# An antibody Fv against an HPt domain protein from Duganella

A tryptophan sits in a loop just beyond the end of a helix, flanked by a proline and a phenylalanine. It marks the site considered here on an HPt domain-containing protein from an unclassified Duganella, whose sequence below may be only one domain. The binder is an antibody Fv, with residues numbered sequentially along each chain. Every structure and outcome is computed, and no binding has been measured.

Target sequence: MATPVDPAFHDRLQVLRDKYAASVPERMAAIRDALVLCQGSLIPSHIEQLHHALHSVAGSAGSFGLAPLGDEARRIEQMVRGVLEAGAPWFGIEAAIHTLLQWADKDFGAGKIAAHD

Starting Fv: VH: EVQLQESGPSLVKPSQTLSLTCSVTGDSVTSDWWSWIRKFPGNKLEYMGYIDPDGDTYYHPSLKSRISITRDTSKNQYYLQLNSVTTEDTATYYCASGRPNVWGAGTTVTVSS VL: DIVLTQSPATLSVTPGDSVSLSCRASQSVDFLLHWYQQKSHESPRLLIKYADELLSGIPSRFSGSGSGTDFTLSINSVETEDFGMYFCQQFMDEPVTFGGGTKLEIK

Computed backbone of the complex, before any changes:
């Protein structure tokens, strides 16, 4: 039988969640900057940087209460991995990233992530 | 090391469904992108589609209405179904890893009455 | 659809010659182009990724160059095992397409 959660733990978790949410604009900027590199030239090192930026959000956002953001970053990350590893077409990746960036920018004024797509 | 082996019929009648199996060894069918590619008489290659690690698929737009790529994780296999075949579907069919540096030996399928 | 035009269709050479195979795209594919080799009675194999990256285990006499619409596969000092078909493939846009191939044959 688990013990009840300490109220101080809830407060500390919320502080961590607030810090993560405040970092989202810079995480989105990293994704945008990596996309700009790809738009200049689609070489493996640029595509890897885009993958890394998406992976960072995919691996962390859910732990800090932003699962929809993390899930969408993971979806786009898999598309990028397809280009790197499988010869999957680049088509559609830029549009998906632009949608993600718009969604993330809109949602921070209101708190929770709005529906997308 | 990944190895791929195609199996299925060598002769299919027009209007029937072509069904092929790719048996994968050396890797899990859920850990890579797995493709079907065919080579027509005259050496023309066509990329038919793939299934990704999440089970999502990509299909060549001209085939989308009649192609299906699926997998069975318990058998470590993935499959091609191509409905309503015609003689224009006569080709050698290859399965390939998503890193398409590993191809099966290919299986020749003739569509004929 | 992005059309890849390979030239020449056939290239007859003596072992020891150096050769260049052309692949031209109908619109830019950036660096998203692969080169494959297919010898008689074998499956295709990947030689070069992203226009110019030689796959591990491929002899250094093979090289790739180009970007955008104009790509070249070069073979320095052709060896007897190099005869066969060579294909380019683009993955910039859907559908993924292959070139029509160049046959490298002994003179």
């Amino acid at each position: 039988m688990a013990t009840p959660v300490d109220p101080a733990f809830h407060d500390r978790l919320q502080v961590l969640r607030d810090k993560y949410a405040a970092s989202v604009p810079e995480r989105m900027a990293a994704i945008r900057d990596a996309l700009v590199l790809c738009q200049g030239s689609l070489i493996p090192s640029h595509i890897e940087q885009l993958h890394h930026a998406l992976h960072s959000v995919a691996g962390s956002a859910g732990s800090f209460g932003l699962a929809p953001l993390g899930d969408e970053a993971r979806r786009i990350e898999q598309m990028v991995r397809g280009v790197l590893e499988a010869g999957a077409p680049w088509f559609g990746i830029e549009a998906a990233i632009h949608t993600l960036l718009q969604w993330a920018d809109k949602d921070f004024g209101a708190g929770k992530i709005a529906a997308h797509d | 090391e990944v190895q791929l082996q195609e199996s299925g019929p060598s002769l299919v009648k027009p209007s029937q469904t072509l069904s092929l199996t790719c048996s994968v060894t050396g890797d899990s069918v859920t850990s890579d992108w797995w493709s079907w590619i065919r080579k027509f008489p005259g050496n023309k290659l066509e990329y038919m589609g793939y299934i990704d690690p999440d089970g999502d698929t990509y299909y060549h737009p001209s085939l989308k209405s009649r192609i299906s790529i699926t997998r069975d994780t318990s058998k470590n296999q993935y499959y091609l179904q191509l409905n309503s075949v015609t003689t224009e579907d006569t080709a050698t069919y290859y399965c390939a890893s998503g890193r398409p540096n590993v191809w099966g030996a290919g299986t020749t399928v003739t569509v004929s009455s | 659809d992005i059309v890849l035009t390979q030239s020449p269709a056939t290239l007859s050479v003596t072992p020891g010659d150096s050769v260049s195979l052309s692949c031209r795209a109908s619109q830019s594919v950036d660096f998203l182009l692969h080169w494959y080799q297919q010898k008689s009675h074998e499956s295709p194999r990947l030689l070069i990724k992203y226009a110019d990256e030689l796959l591990s285990g491929i002899p250094s006499r093979f090289s790739g160059s180009g970007s955008g619409t104009d790509f070249t596969l070069s073979i320095n000092s052709v060896e007897t095992e190099d005869f066969g078909m060579y294909f380019c493939q683009q993955f910039m846009d859907e559908p993924v397409t292959f070139g029509g191939g160049t046959k490298l044959e002994i003179k």

Each round alters the current lead, the best design so far, and is compared with it.

## The helix end and the Trp90 loop

Round 1 changes heavy-chain tryptophan 33 to aspartate, heavy-chain glycine 98 to phenylalanine and light-chain phenylalanine 31 to methionine. Heavy-chain Trp33 covers target Arg81, Gly82, Glu85 and Ala86, and heavy-chain Gly98 grazes target Glu85, Ala86 and Gly87. Light-chain Phe31 rests on target Ile43.

For predicted binding, the combination is severely detrimental. The variant cannot be placed reliably on the target. Trading a broad ring for an acid near target Glu85 could be costly, as could crowding the glycine's position, but the effects cannot be separated.

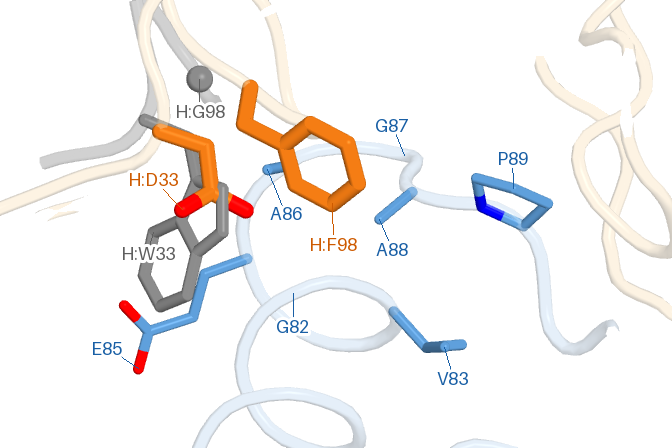
Heavy-chain tryptophan 33 to aspartate and glycine 98 to phenylalanine are overlaid on the earlier pose near target Glu85 and Ala86, with old side chains gray, new ones orange and target residues blue. Throughout, dashed lines are the polar contacts of just the one model drawn; only those that persist from model to model count as bonds in the text.

Round 2 changes heavy-chain glycine 98 to arginine, light-chain tyrosine 50 to glycine and light-chain phenylalanine 91 to leucine. Near target Glu85 to Gly87, the glycine makes only glancing contact. The tyrosine touches target Pro44 and hydrogen-bonds to the backbone of Val83. The phenylalanine lies against target Val83, Gly87 and Ala88, and its backbone bonds to that of Trp90.

The predicted effect on binding is strongly unfavorable, and no dependable complex emerges. Losing two aromatic rings plausibly leaves gaps, while the arginine may lack room.

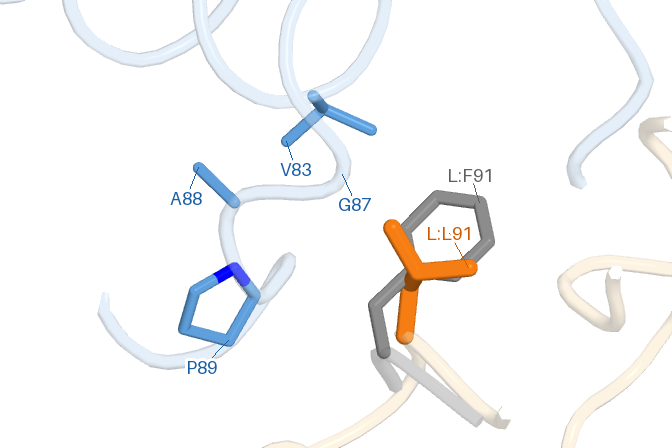
Light-chain phenylalanine 91 to leucine is overlaid on the earlier pose beside target Val83, Gly87, Ala88 and Pro89.

Round 3 changes heavy-chain arginine 99 to glutamine, light-chain aspartate 30 to phenylalanine and light-chain tyrosine 50 to leucine. The arginine shares a backbone hydrogen bond with target Glu85. The aspartate touches target Ser41 and Leu42 and bonds to the Leu42 backbone, while the tyrosine bridges target Pro44 and Val83.

In the prediction, this variant performs far worse than the current lead, and its position is uncertain. Neither new light-chain side chain can form hydrogen bonds, and glutamine removes a positive charge near target Glu85. Any of these losses could contribute.

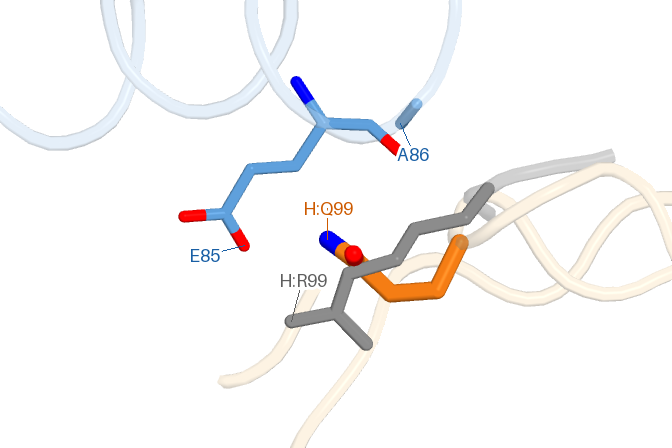
Heavy-chain arginine 99 to glutamine is overlaid on the earlier pose beside target Glu85 and Ala86.

Round 4 changes heavy-chain tryptophan 33 to histidine, light-chain phenylalanine 31 to tryptophan and light-chain leucine 32 to tryptophan. The original tryptophan spans the target's helix end from Arg81 to Ala86, the phenylalanine meets target Ile43, and the leucine contacts target Leu42 and Trp90.

These replacements are expected to leave a much weaker binder, for which no trustworthy arrangement appears. Histidine may cover too little of the helix, or the adjacent tryptophans may overfill the space around target Leu42.

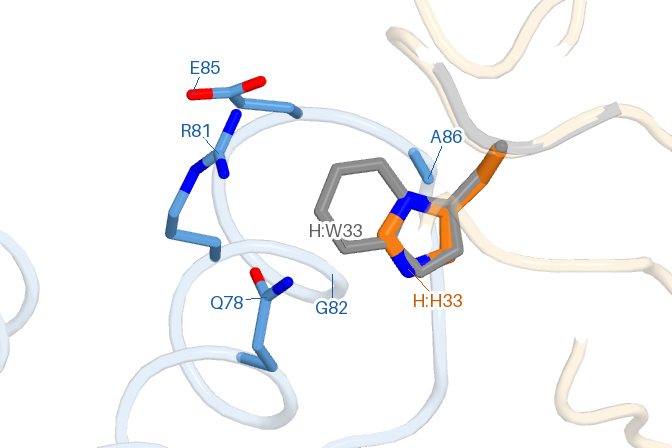
Heavy-chain tryptophan 33 to histidine is overlaid on the earlier pose against target Arg81, Gly82, Glu85 and Ala86.

Round 5 changes light-chain aspartate 30 to phenylalanine, phenylalanine 91 to isoleucine and methionine 92 to tryptophan. The aspartate bonds to the target's Leu42 backbone, and the phenylalanine covers target Val83, Gly87 and Ala88. The methionine touches target Leu42 and Trp90. Light-chain positions 91 and 92 also pair through their backbones with target Trp90 and Phe91, respectively.

There is reason to expect much weaker binding, and the complex is poorly defined. Backbone pairing demands close alignment, which a branched isoleucine or bulky tryptophan might disturb. The lost aspartate is another candidate.

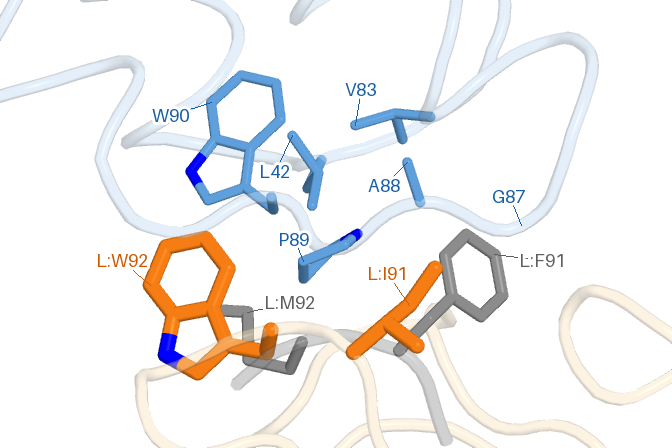
Light-chain phenylalanine 91 to isoleucine and methionine 92 to tryptophan appear with target Leu42, Val83, Pro89 and Trp90.

## The second and third CDR loops

Round 6 changes heavy-chain tyrosine 50 to leucine, heavy-chain proline 100 to phenylalanine and light-chain tyrosine 50 to isoleucine. The heavy-chain tyrosine contacts target Ala88, and the proline skims target Glu85. The light-chain tyrosine touches target Pro44 and bonds to the Val83 backbone.

As far as predicted binding goes, the combination is beneficial, and all three replacements enter the current lead. Heavy-chain Leu50 keeps target Ala88, while heavy-chain Phe100 makes no lasting target contact. Light-chain Ile50 keeps target Pro44 but gives up the hydrogen bond.

Elsewhere, light-chain Phe31 gains target Leu42, and light-chain Leu32 gains target Val83. Heavy-chain Arg99 loses its backbone bond to target Glu85 and lies near the like-charged Arg81. Closer nonpolar packing may outweigh the lost bonds, but no single replacement can take the credit.

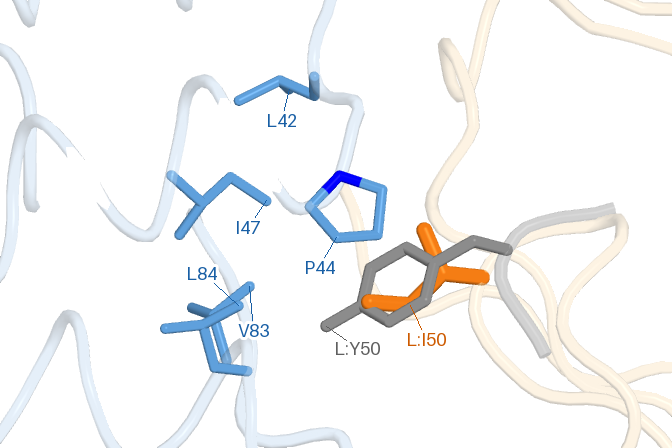
Light-chain tyrosine 50 to isoleucine appears among target Leu42, Pro44, Ile47, Val83 and Leu84.

Round 7 changes heavy-chain leucine 50 to methionine, light-chain aspartate 30 to leucine and light-chain phenylalanine 91 to leucine. The heavy-chain leucine touches target Ala88, and the aspartate meets target Ser41 and Leu42. The phenylalanine lies across target Val83, Gly87 and Ala88.

The computed effect on binding is strongly unfavorable, with no reliable placement. As in round 5, light-chain Asp30 and Phe91 disappear together. The aspartate's hydrogen bond or the ring's flat surface may matter, though the methionine is not cleared.

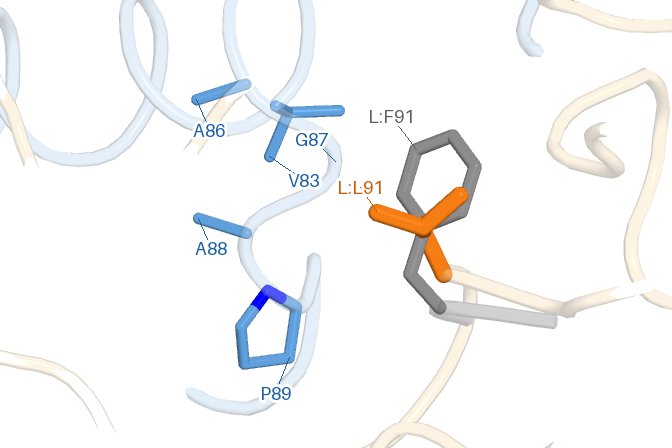
Light-chain phenylalanine 91 to leucine is overlaid on the earlier pose near target Val83 and Ala86 to Pro89.

Round 8 changes only heavy-chain arginine 99 to leucine. In the current lead, this arginine forms a salt bridge with target Glu85 while lying close to target Arg81.

The leucine variant is predicted to perform far worse than the current lead and finds no convincing fit. Removing possible repulsion from target Arg81 is evidently not enough. The arginine's charge, reach and hydrogen-bonding ability probably suit this polar patch better than a short hydrocarbon branch.

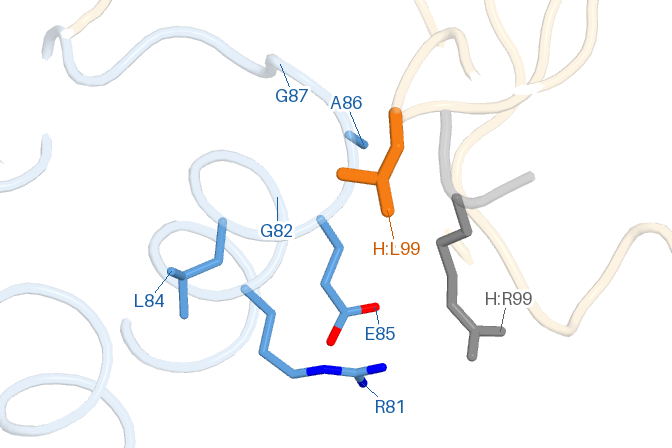
Heavy-chain arginine 99 to leucine is overlaid on the earlier pose near target Arg81 and Glu85.

Round 9 changes only heavy-chain glycine 98 to glutamate. The glycine lightly brushes target Glu85 and Ala86.

Swapping in glutamate is expected to leave a much weaker binder, and the modelled complex is unreliable. Glycine may be useful because it takes up so little room or permits an unusual backbone bend. Either would fit the earlier results with phenylalanine and arginine here. Repulsion from target Glu85 could add to this particular loss.

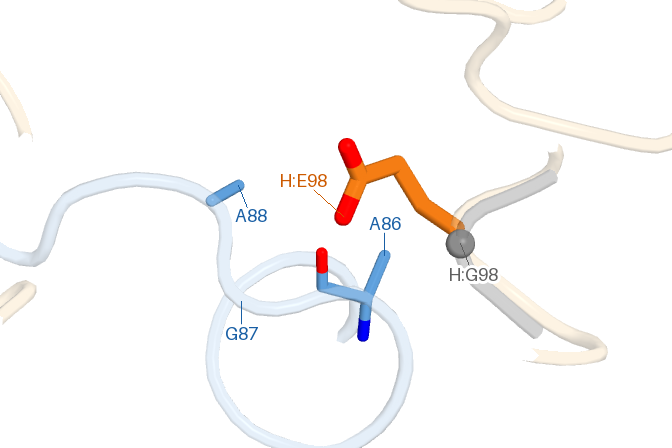
Heavy-chain glycine 98 to glutamate is overlaid on the earlier pose beside target Ala86, Gly87 and Ala88.

Round 10 changes only light-chain isoleucine 50 to phenylalanine. The isoleucine contacts target Pro44.

There is reason to expect stronger binding, and the variant becomes the current lead. Light-chain Phe50 keeps target Pro44 and also reaches Ile47 and Leu84. Heavy-chain Trp33 and Arg99 settle against target Glu85, while light-chain Leu32 loses target Val83. The ring probably fills this nonpolar patch more completely than isoleucine. It also lacks the starting tyrosine's hydroxyl, which may have held that ring differently, although the two are never compared directly.

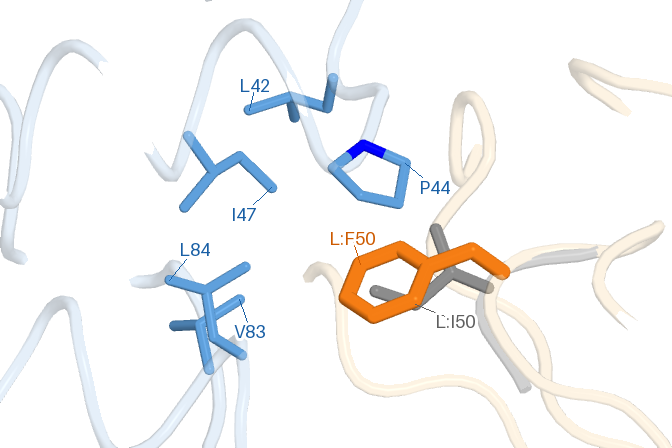
Light-chain isoleucine 50 to phenylalanine appears with target Pro44, Ile47, Val83 and Leu84.

## The rim around target Leu42 and Ile43

Round 11 changes heavy-chain aspartate 54 to glutamate, heavy-chain arginine 99 to tyrosine and light-chain phenylalanine 31 to threonine. The aspartate forms a salt bridge with target Arg74 and touches Gln78. The arginine lies against target Glu85, and the phenylalanine against target Ile43.

For predicted binding, the set is severely detrimental. Yet heavy-chain Glu54 keeps the aspartate's contacts, and heavy-chain Tyr99 still touches target Glu85. Light-chain Thr31 trades target Ile43 for a hydrogen bond to the Leu42 backbone. These contacts do not explain so large a drop, although round 8 makes the missing arginine a suspect.

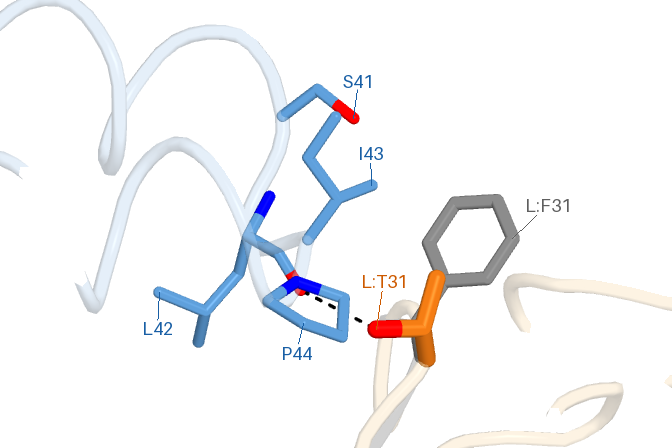
Light-chain phenylalanine 31 to threonine appears beside target Ser41, Leu42, Ile43 and Pro44.

Round 12 changes heavy-chain glycine 98 to histidine, light-chain aspartate 30 to histidine and light-chain leucine 32 to isoleucine. The glycine grazes target Glu85 and Ala86, the aspartate bonds to the target's Leu42 backbone, and the leucine contacts target Leu42 and Trp90.

The predicted effect is strongly unfavorable, and the binder's placement is unresolved. Round 9 suggests that losing the glycine could suffice, so little can be concluded about either light-chain replacement.

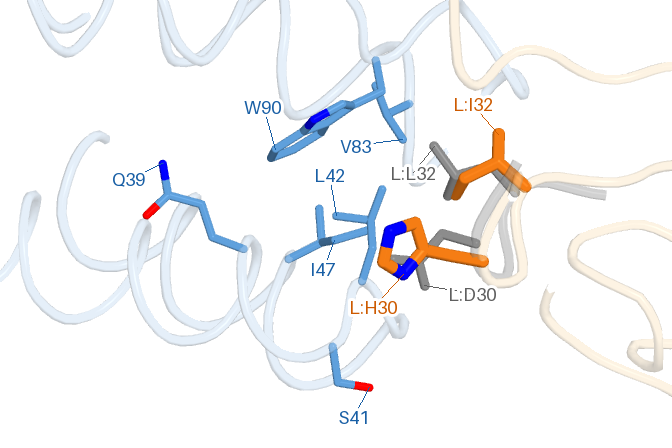
Light-chain aspartate 30 to histidine and leucine 32 to isoleucine appear with target Ser41, Leu42, Val83 and Trp90.

Round 13 changes only light-chain phenylalanine 31 to tyrosine. The phenylalanine rests on target Ile43.

The variant is predicted to perform on par with the current lead and is not carried forward. Tyrosine keeps the same contact, and its hydroxyl finds no target partner, which probably explains why it adds nothing.

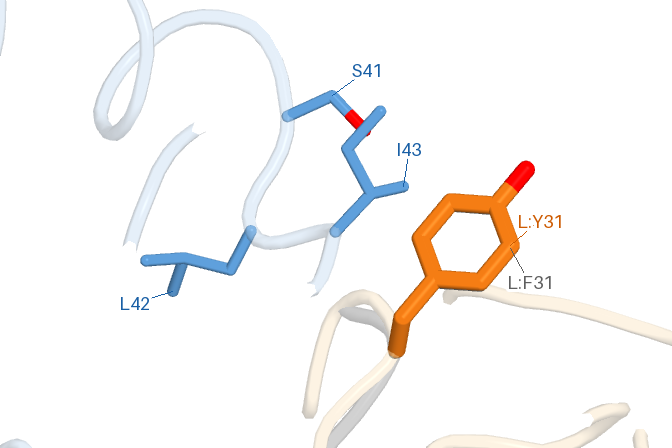
Light-chain phenylalanine 31 to tyrosine appears beside target Ser41, Leu42 and Ile43.

Round 14 changes heavy-chain aspartate 52 to arginine, light-chain phenylalanine 31 to alanine and light-chain glutamate 94 to methionine. The aspartate just reaches target Gln78, the phenylalanine touches target Ile43, and the glutamate touches target Phe91.

These replacements are expected to leave about as good a binder, so the current lead stays. Light-chain Ala31 retains target Ile43 and adds a backbone bond with Leu42, while light-chain Met94 contacts both target Pro89 and Phe91. Heavy-chain Arg52, however, approaches the like-charged target Arg75. Heavy-chain Asp54 loses its salt bridge, and heavy-chain Trp33 and Arg99 lose their packing against target Glu85. Gains and losses may cancel.

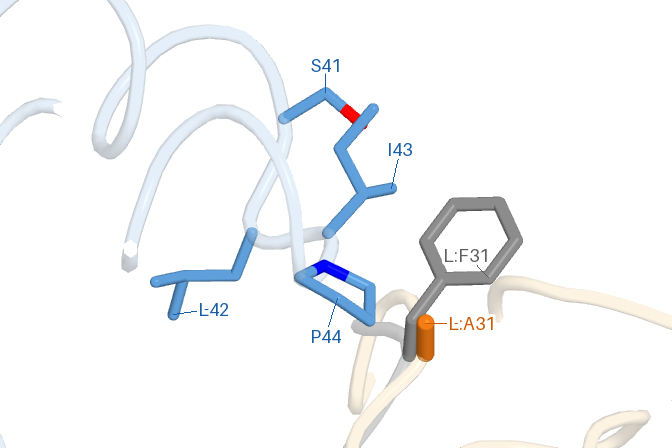
Light-chain phenylalanine 31 to alanine appears beside target Ser41, Leu42, Ile43 and Pro44.

Round 15 changes heavy-chain glycine 98 to alanine, heavy-chain arginine 99 to lysine and light-chain leucine 32 to valine. The glycine skims target Glu85 and Ala86, the arginine lies against target Glu85 near Arg81, and the leucine touches target Leu42 and Trp90.

There is reason to expect much weaker binding, and the current lead stands. Heavy-chain Ala98 touches target Ala86 and light-chain Phe50 gains target Val83, but heavy-chain Lys99 holds no consistent contact, and light-chain Val32 keeps only target Leu42. Even conservative replacements may spoil the fit, though their individual shares are unknown.

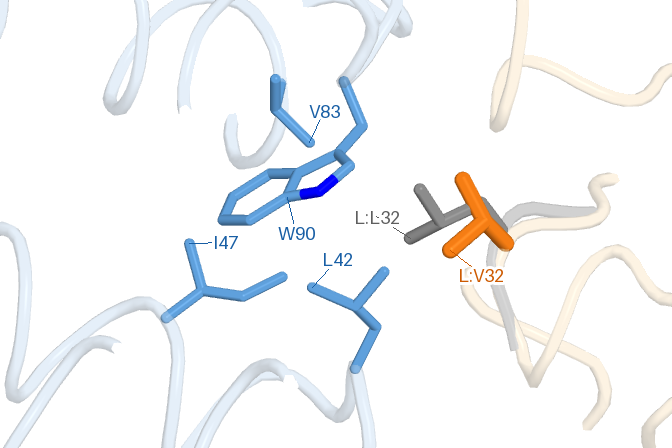
Light-chain leucine 32 to valine appears among target Leu42, Ile47, Val83 and Trp90.

## What the target wants from a binder

The best design comes from round 10 and carries heavy-chain Leu50, heavy-chain Phe100 and light-chain Phe50. Its interface is modelled with confidence, and its predicted binding is far better than that of the starting Fv.

Final Fv: VH: EVQLQESGPSLVKPSQTLSLTCSVTGDSVTSDWWSWIRKFPGNKLEYMGLIDPDGDTYYHPSLKSRISITRDTSKNQYYLQLNSVTTEDTATYYCASGRFNVWGAGTTVTVSS VL: DIVLTQSPATLSVTPGDSVSLSCRASQSVDFLLHWYQQKSHESPRLLIKFADELLSGIPSRFSGSGSGTDFTLSINSVETEDFGMYFCQQFMDEPVTFGGGTKLEIK

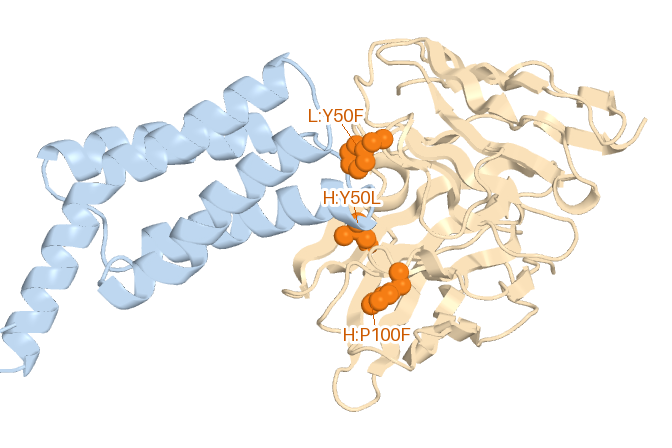
The whole final complex shows the target in pale blue and the binder in pale orange, with side chains that differ from the start as orange spheres.

The predictions favor a nonpolar ring at light-chain position 50, covering target Pro44, Ile47 and Leu84. At the target's helix end, they favor heavy-chain Gly98 and Arg99. Every variant that replaces either fares much worse, although only glutamate at 98 and leucine at 99 are tested alone.

Evidence from combined replacements, which is less certain, favors keeping the broad heavy-chain Trp33 over the helix and the hydrogen-bonding light-chain Asp30 at the target's Leu42 backbone. It also supports the nonpolar light-chain Leu32, Phe91 and Met92 around the target's Trp90 loop, along with the backbone pairing there. Heavy-chain Leu50 suffices against target Ala88, and the acidic heavy-chain Asp54 complements target Arg74. Light-chain position 31 appears more forgiving, accepting tyrosine and, alongside other changes, alanine.

On these predictions, a designer should avoid adding a side chain at heavy-chain position 98 or removing the arginine beside it, and should be wary of shrinking the aromatic rings that cover the target's helix end and Trp90 loop.